Substitutions in a minibinder against an Enterococcus ImmA/IrrE family metallo-endopeptidase

A protein surface that mixes hydrophobic side chains with hydroxyl groups, charges and exposed backbone poses a double problem: a binder must cover the nonpolar parts while replacing the hydrogen bonds that the polar parts make with water. Such a site, formed by strands and adjoining loops, was the subject here, on an ImmA/IrrE family metallo-endopeptidase from Enterococcus. All structures and binding outcomes were computational predictions, and none came from an assay.

Target sequence: MYNDEEAILEVLKLVKIHETADPYKLAKYCDYDIIETTLTDRTWGQMVRSNRCCTIFIDINLPEPIKKFVLAHELAHCRLHKGHSTPFYRNITSSTISKKEAQANVFALNLLLMSVEERATMTNFEIVNFLGLPEEFERFL

Starting binder, 84 residues: MSDIKKYAAFNGILQLFRMGVITAENAHKFVKKIKSELSDKQRIKLAEKLDKILSQNLSDLSEEEKEELTAEIFEEIKKIRKSR

Modelled complex:
């Protein structure tokens, strides 16, 4: 069970300020670039930051629900992890799952959840399935 | 007609960043220039140039050599803009 107050508060702040939970619109309002291109196998996305600018790369071959989640996940890095600049070829292959990656997933799922009108009557498994995400992401709700 | 090759230049920039050849700052500058200055046909030409650079052995480059490749990419974008 993941209860990350910092991630959830940032979601609520962005949605209130910009009056949308659409991660594409939020990235645009933050002046972040979204670039779709072919990425390497097993890589869904990567954020690259230069000073105040954040570029979000998304694998163009992903299904649209997955692209939307990846965008929200990388948006979390842009908002919460300003010093996060792990090179793409240095994939997170460590034996431990980083706290920052888990936090980004919590942020992404809570952001996408804002657009699920029936969420109060759904299990976490049903929500993940409705969003079109792999079942293992249930644990971040 | 959808032509995914027009997006390949962005992957080329990302791969150069991943390999440590260009900095994050220059990767961002290249992305901005590609988006704002190049047509779809020009982006394909740039992708072809980036593919040639990426086919070289880019391990063990000195910092000076990395800077030279970075400048070469900036100059190639300028040449491509003029070629119409």
């Amino acid at each position: 069970m993941y209860n990350d107050e910092e991630a959830i508060l940032e979601v609520l702040k962005l949605v209130k300020i910009h009056e949308t939970a659409d991660p594409y619109k939020l990235a645009k309002y933050c002046d972040y670039d979204i670039i779709e291109t072919t990425l390497t196998d097993r890589t869904w996305g990567q954020m690259v930051r230069s000073n105040r600018c954040c570029t979000i790369f998304i694998d163009i071959n992903l299904p649209e629900p997955i692209k939307k989640f990846v965008l929200a996940h990388e948006l979390a890095h842009c908002r919460l992890h300003k010093g996060h600049s792990t090179p793409f070829y240095r994939n997170i292959t460590s034996s431990t799952i980083s706290k920052k990656e888990a936090q980004a997933n919590v942020f992404a799922l809570n952001l996408l959840l804002m657009s699920v009108e029936e969420r109060a009557t759904m299990t976490n498994f049903e929500i993940v399935n409705f969003l079109g995400l792999p079942e293992e992401f249930e644990r971040f709700l | 007609m959808s032509d995914i090759k027009k997006y390949a230049a962005f992957n080329g920039i990302l791969q150069l960043f991943r390999m440590g050849v260009i900095t994050a700052e220059n990767a961002h500058k290249f992305v901005k220039k590609i988006k704002s200055e190049l047509s779809d046909k020009q982006r394909i030409k740039l992708a072809e140039k980036l593919d040639k650079i990426l086919s070289q052995n880019l391990s063990d480059l000195s910092e000076e050599e990395k800077e030279e490749l970075t400048a070469e990419i900036f100059e190639e974008i300028k040449k491509i803009r003029k070629s119409r």

Each trial altered the baseline, the best binder up to that point, and was ranked against it for predicted binding. Substitutions were carried forward only where stated.

Trial 1. Alanine 8 to isoleucine and leucine 14 to valine were combined in helix 1. The alanine had grazed target Thr37, and the leucine had rested against target Phe57. The variant ranked worse and had no reliable pose. Valine may have been too short to reach the ring, and both β-branched replacements suit helices less well, but their effects were not separated.

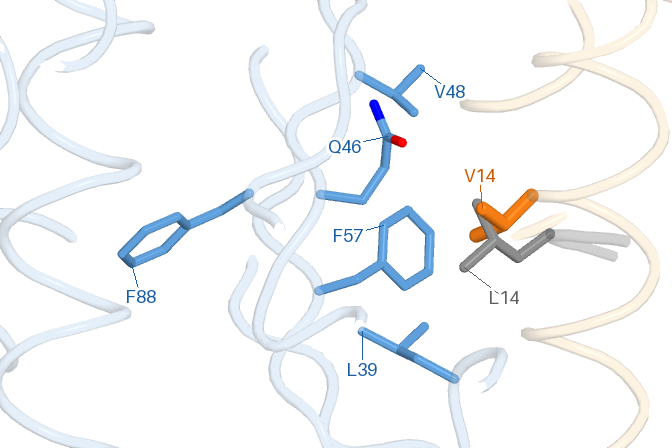
Leucine 14 to valine, with the old side chain in gray, the new one in orange and target residues, including Val48 and Phe57, in blue. Each close-up shows one of several predicted models, with close polar atoms joined by dashes; the discussion ignores those that don't recur across predictions.

Trial 2. Arginine 18 to valine in helix 1 accompanied glutamate 25 to methionine in helix 2. The arginine had brushed target Thr40, Gln46, Pro87 and Tyr89, and the glutamate target Ser50. This pair ranked lower, and its placement was uncertain. Nonpolar side chains perhaps suited these partly polar surroundings less well.

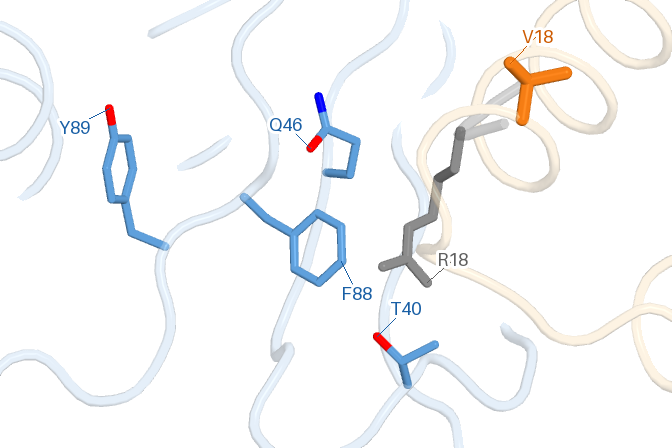
Arginine 18 to valine, with target Thr40, Gln46, Phe88 and Tyr89.

Trial 3. Phenylalanine 10 to serine replaced a helix 1 ring that lay against target Ile35 and Thr37. The design ranked worse. No dependable pose emerged, but serine was probably too small and polar to cover this strand surface.

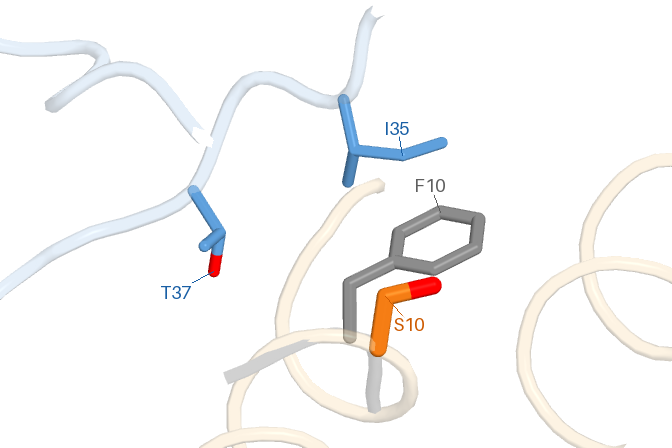
Phenylalanine 10 to serine, overlaid on the earlier pose, with target Ile35 and Thr37.

Trial 4. Glycine 20 to valine altered a loop residue with no consistent target contact. The result ranked lower and could not be placed with confidence. Contacts did not explain this, although the loop may have needed backbone angles that glycine adopts more easily.

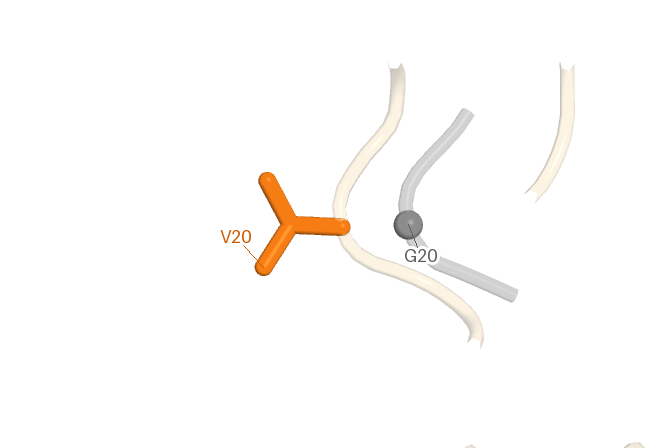
Glycine 20 to valine, with no target residue near enough to be drawn.

Trial 5. Histidine 28 to asparagine changed a helix 2 residue that touched target Ser50 and Cys53 and hydrogen-bonded to target Thr55. The variant ranked far better and became the baseline. Asparagine kept that bond and added one to the backbone of target Val48, while binder Arg18 gained one to target Gln46. The amide probably matched the strands' polar groups better than the imidazole ring had.

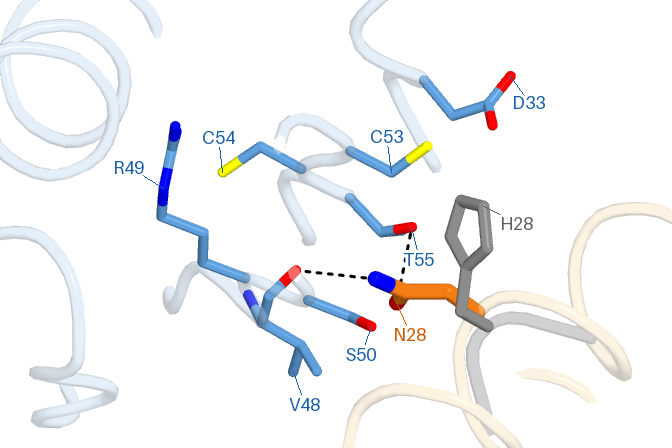
Histidine 28 to asparagine, with target Val48, Ser50, Cys53 and Thr55.

Trial 6. Tyrosine 7 to serine and phenylalanine 10 to tyrosine were made together in helix 1. Binder Tyr7 had contacted target Thr37 and Ile60, with a backbone hydrogen bond to the threonine, and binder Phe10 had covered target Ile35 and Thr37. The pair ranked higher, and both were carried forward. The serine lost target Ile60 but kept the threonine contacts and added another hydrogen bond there. The new tyrosine preserved the ring's packing, while binder Lys35 lost contact with target Ile35. The added bond may have helped, but neither substitution was tested alone.

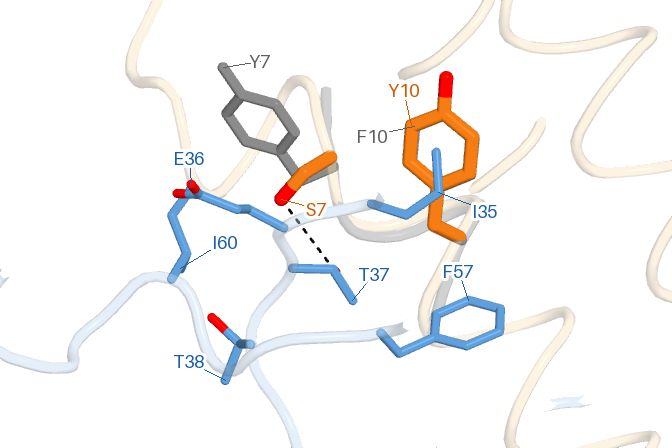
Tyrosine 7 to serine and phenylalanine 10 to tyrosine, with target Ile35, Thr37 and Ile60.

Trial 7. Alanine 24 to isoleucine was paired with glutamate 25 to histidine in helix 2. The alanine had lightly touched target Val48, Arg49 and Ser50, and the glutamate only the serine. The design ranked far worse, with no trustworthy pose. Position 24 may have preferred a small nonpolar residue, though losing the neighbouring charge could also have mattered.

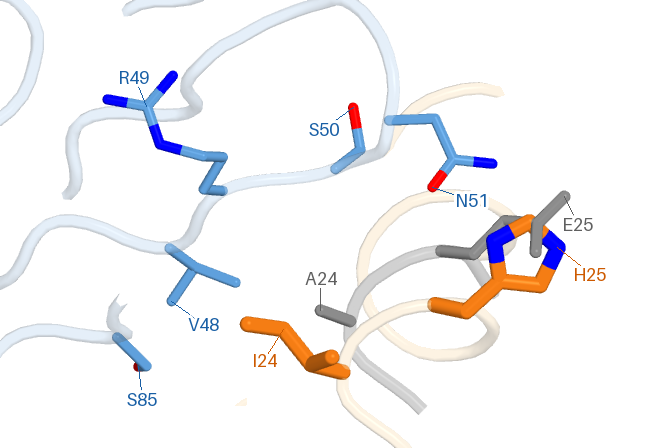
Alanine 24 to isoleucine and glutamate 25 to histidine, with target Val48, Arg49 and Ser50.

Trial 8. Asparagine 11 to leucine replaced a helix 1 amide that sat against target Thr37. It ranked lower. Leucine only skimmed target Thr37 and Thr38, suggesting that a polar side chain fitted this hydroxyl-rich stretch better.

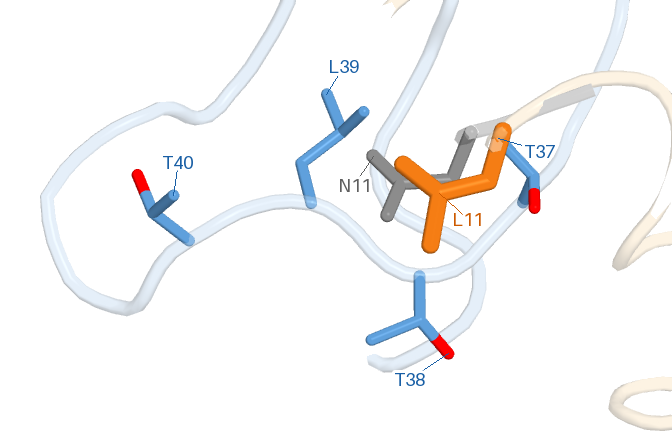
Asparagine 11 to leucine, with target Thr37, Thr38, Leu39 and Thr40.

Trial 9. Phenylalanine 17 to alanine shortened a helix 1 side chain that contacted target Val48 and Ser85. The variant ranked worse. Alanine made no persistent target contact, presumably because a methyl group could not span the gap the ring had filled.

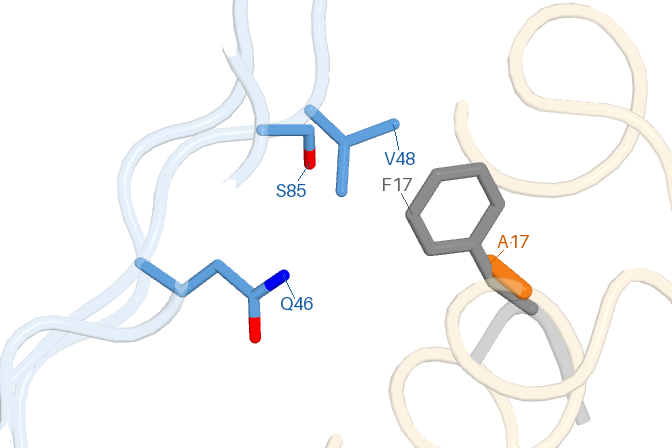
Phenylalanine 17 to alanine, with target Gln46, Val48 and Ser85.

Trial 10. Valine 31 to isoleucine added one carbon to a helix 2 residue nestled among target Ile35, Thr55 and Phe57. This ranked lower. Isoleucine touched the same residues, so the contacts gave no explanation; valine may already have filled the space.

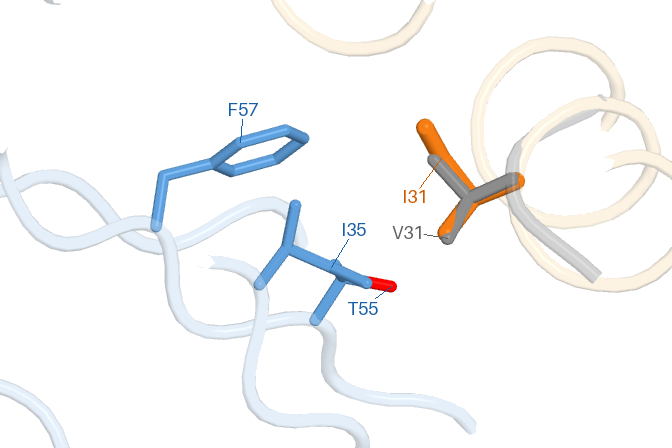
Valine 31 to isoleucine, with target Ile35, Thr55 and Phe57.

Trial 11. Tyrosine 10 to lysine in helix 1 came with alanine 24 to serine in helix 2. The ring had covered target Ile35 and Thr37, and the alanine had grazed target Val48, Arg49 and Ser50. Together they ranked far lower and gave no reliable pose. A cost from losing the ring would agree with trial 3, but both variants at position 24 also fared badly, so either substitution could have been responsible.

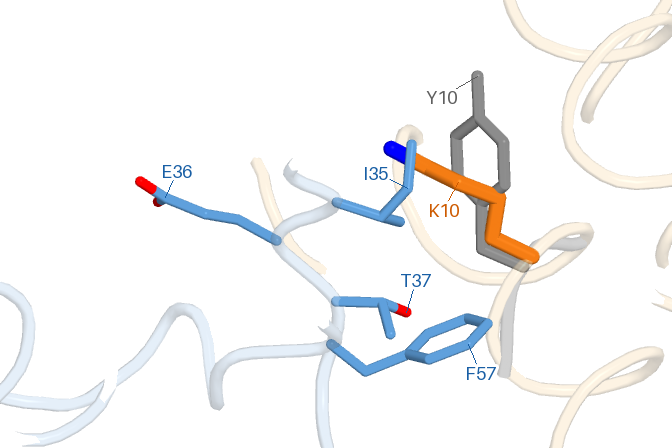
Tyrosine 10 to lysine, overlaid on the earlier pose, with target Ile35, Thr37 and Phe57.

Trial 12. Lysine 35 to methionine changed a helix 2 residue that formed a salt bridge with target Asp33. The design ranked far worse. Methionine leaned on target Ile35 instead. Binder Ser7 exchanged its hydrogen bonds to target Thr37 for one to the backbone of target Thr38, binder Asn11 lost its packing, and binder Tyr10 reached target Phe57. The charge pair had probably helped to hold the whole binder in register.

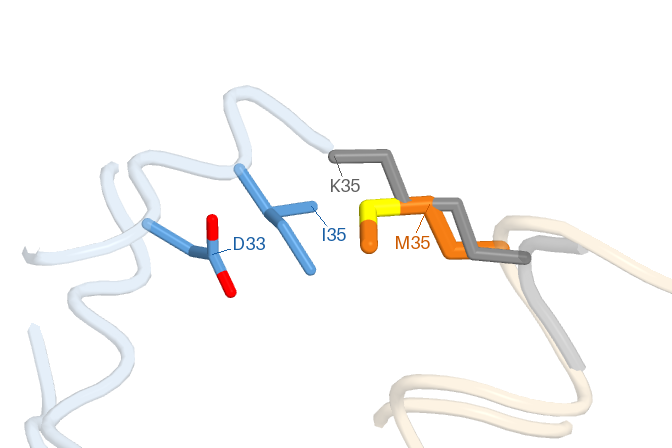
Lysine 35 to methionine, with the old binder overlaid on the new pose, beside target Asp33 and Ile35.

Trial 13. Arginine 18 to tyrosine replaced a helix 1 residue that, in this baseline, hydrogen-bonded to target Thr43 and Gln46. The variant ranked about the same and was not kept. Tyrosine bonded to the glutamine and lay against it and target Pro87, while binder Asn11 gained a bond to the backbone of target Thr38. These gains may have offset the lost bond.

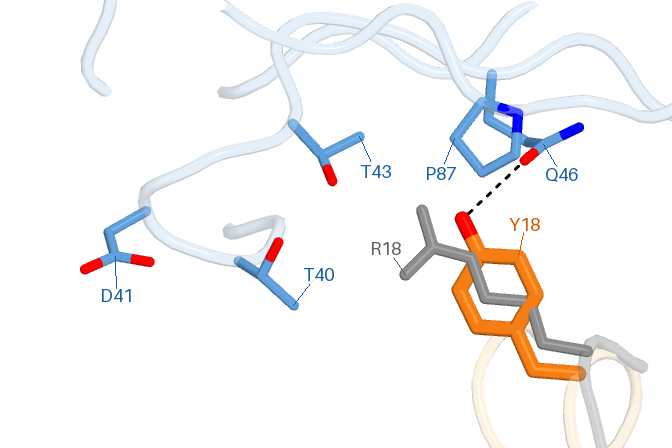
Arginine 18 to tyrosine, with target Thr43, Gln46 and Pro87.

Trial 14. Alanine 27 to phenylalanine enlarged a helix 2 residue in marginal contact with target Val48. It ranked far lower. The ring met target Val48 and Phe57, but binder Asn28 lost its bond to that valine's backbone. The added bulk likely disturbed the neighbouring polar fit.

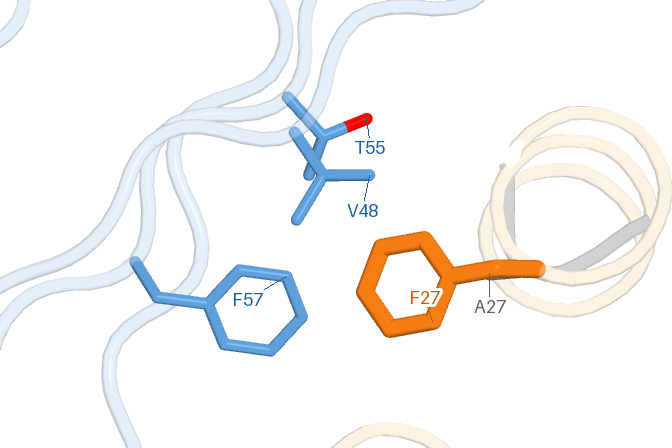
Alanine 27 to phenylalanine, with target Val48, Thr55 and Phe57.

Trial 15. Lysine 32 to glycine altered the other helix 2 salt-bridge partner of target Asp33. The result ranked far worse. Glycine held no lasting target contact, and binder Val31 lost touch with target Thr55. Both the missing charge and glycine's tendency to loosen helices may have contributed.

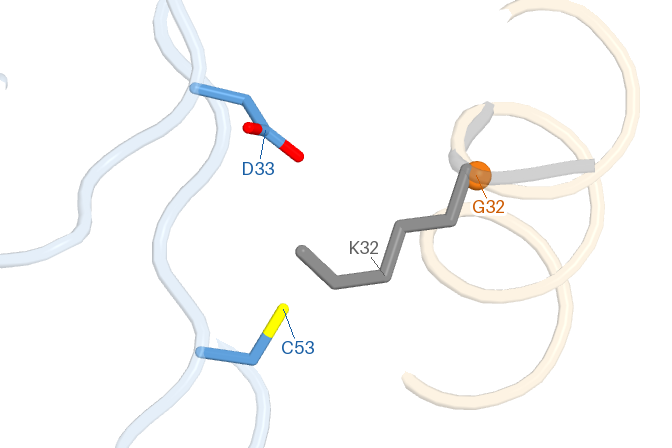
Lysine 32 to glycine, with target Asp33 and Cys53.

Trial 16. Asparagine 28 to arginine replaced the helix 2 amide, which now rested on target Cys53 and hydrogen-bonded to target Thr55 and the backbones of target Val48 and Cys53. The variant ranked better and became the baseline. Arginine lay along target Val48, Arg49, Cys53 and Thr55, bonding to that threonine and to both the side chain and backbone of target Ser50. Like asparagine, and unlike histidine, it engaged the target backbone, and its broader packing probably added to that advantage.

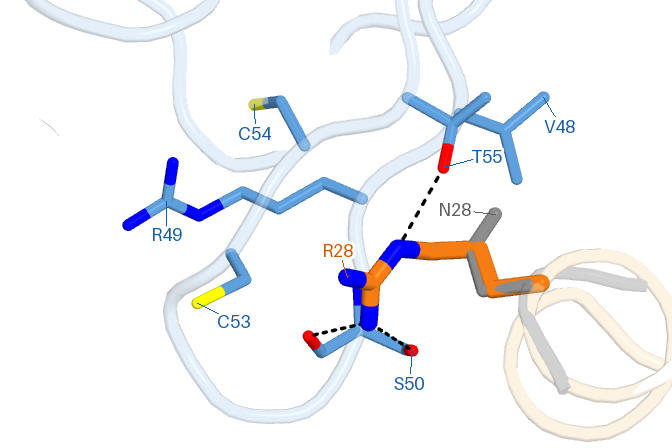
Asparagine 28 to arginine, with target Val48, Arg49, Ser50, Cys53 and Thr55.

Trial 17. Arginine 18 to tyrosine was repeated on the new baseline, where this arginine lay against target Gln46 and Pro87. It ranked far lower. Tyrosine made the same contacts as in trial 13, and binder Asn11 gained hydrogen bonds with target Thr37 and Thr38, but binder Gln15 lost its bond to target Thr40. That loss may have mattered, although the contacts did not clearly explain so large a drop.

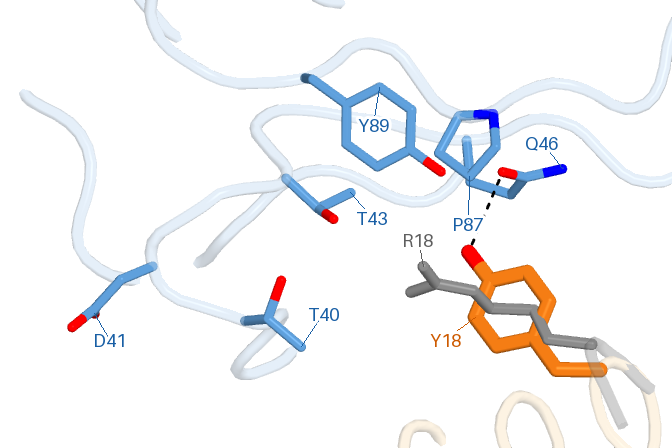
Arginine 18 to tyrosine, with target Thr40, Gln46, Pro87 and Tyr89.

Trial 18. Alanine 8 to isoleucine was made alone, at the helix 1 position that brushed target Thr37. The design ranked worse. Isoleucine made the same faint contact, so the cause may have been its lower helix propensity. This substitution could therefore have contributed to the outcome of trial 1.

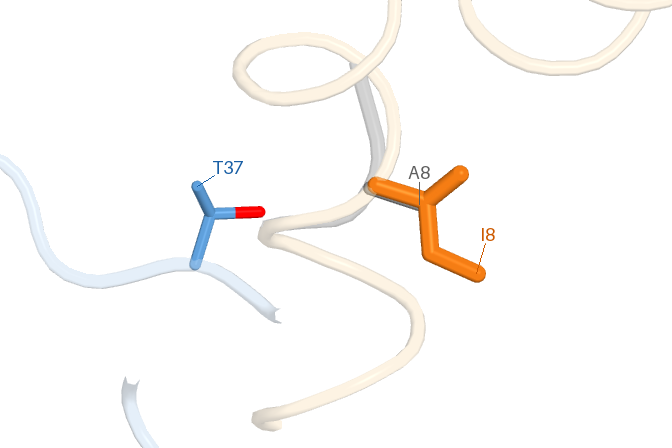
Alanine 8 to isoleucine, with target Thr37.

The best design came from trial 16 and ranked far better than the start, with a confidently predicted interface. Its net substitutions were tyrosine 7 to serine, phenylalanine 10 to tyrosine and histidine 28 to arginine.

Final binder: MSDIKKSAAYNGILQLFRMGVITAENARKFVKKIKSELSDKQRIKLAEKLDKILSQNLSDLSEEEKEELTAEIFEEIKKIRKSR

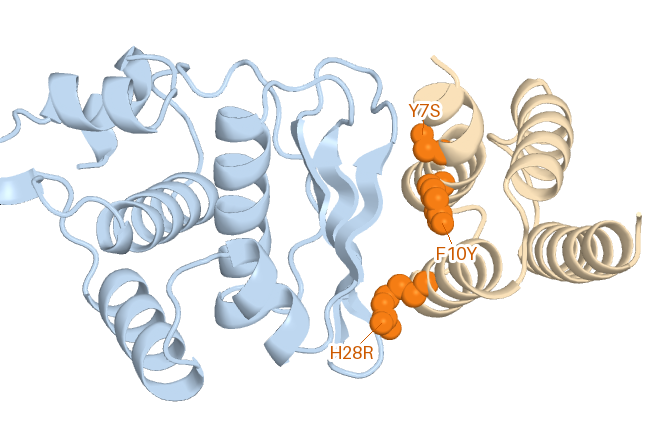
The final complex, with the target in pale blue, the binder in pale orange and side chains that differ from the start as orange spheres.

The predictions favored a binder with closely fitted hydrophobic contacts flanked by polar anchors. On helix 2, they favored lysines at 32 and 35 to pair with target Asp33, valine at 31 against target Ile35, Thr55 and Phe57, and a polar side chain at 28 able to bond to both target Thr55 and the nearby backbone, arginine being the best tried. On helix 1, they favored aromatic rings at 10, over target Ile35 and Thr37, and at 17, over target Val48, with asparagine at 11 beside the target's threonines. Binder Ser7 and Leu14 also carried contacts, but their support came only from paired substitutions.

The predictions disfavored removing either lysine or either ring, and enlarging binder Ala8, Gly20, Ala27 or Val31, with less certain evidence against changing binder Ala24. Arginine was the safer choice at binder position 18, where tyrosine ranked level on one baseline and far lower on the next.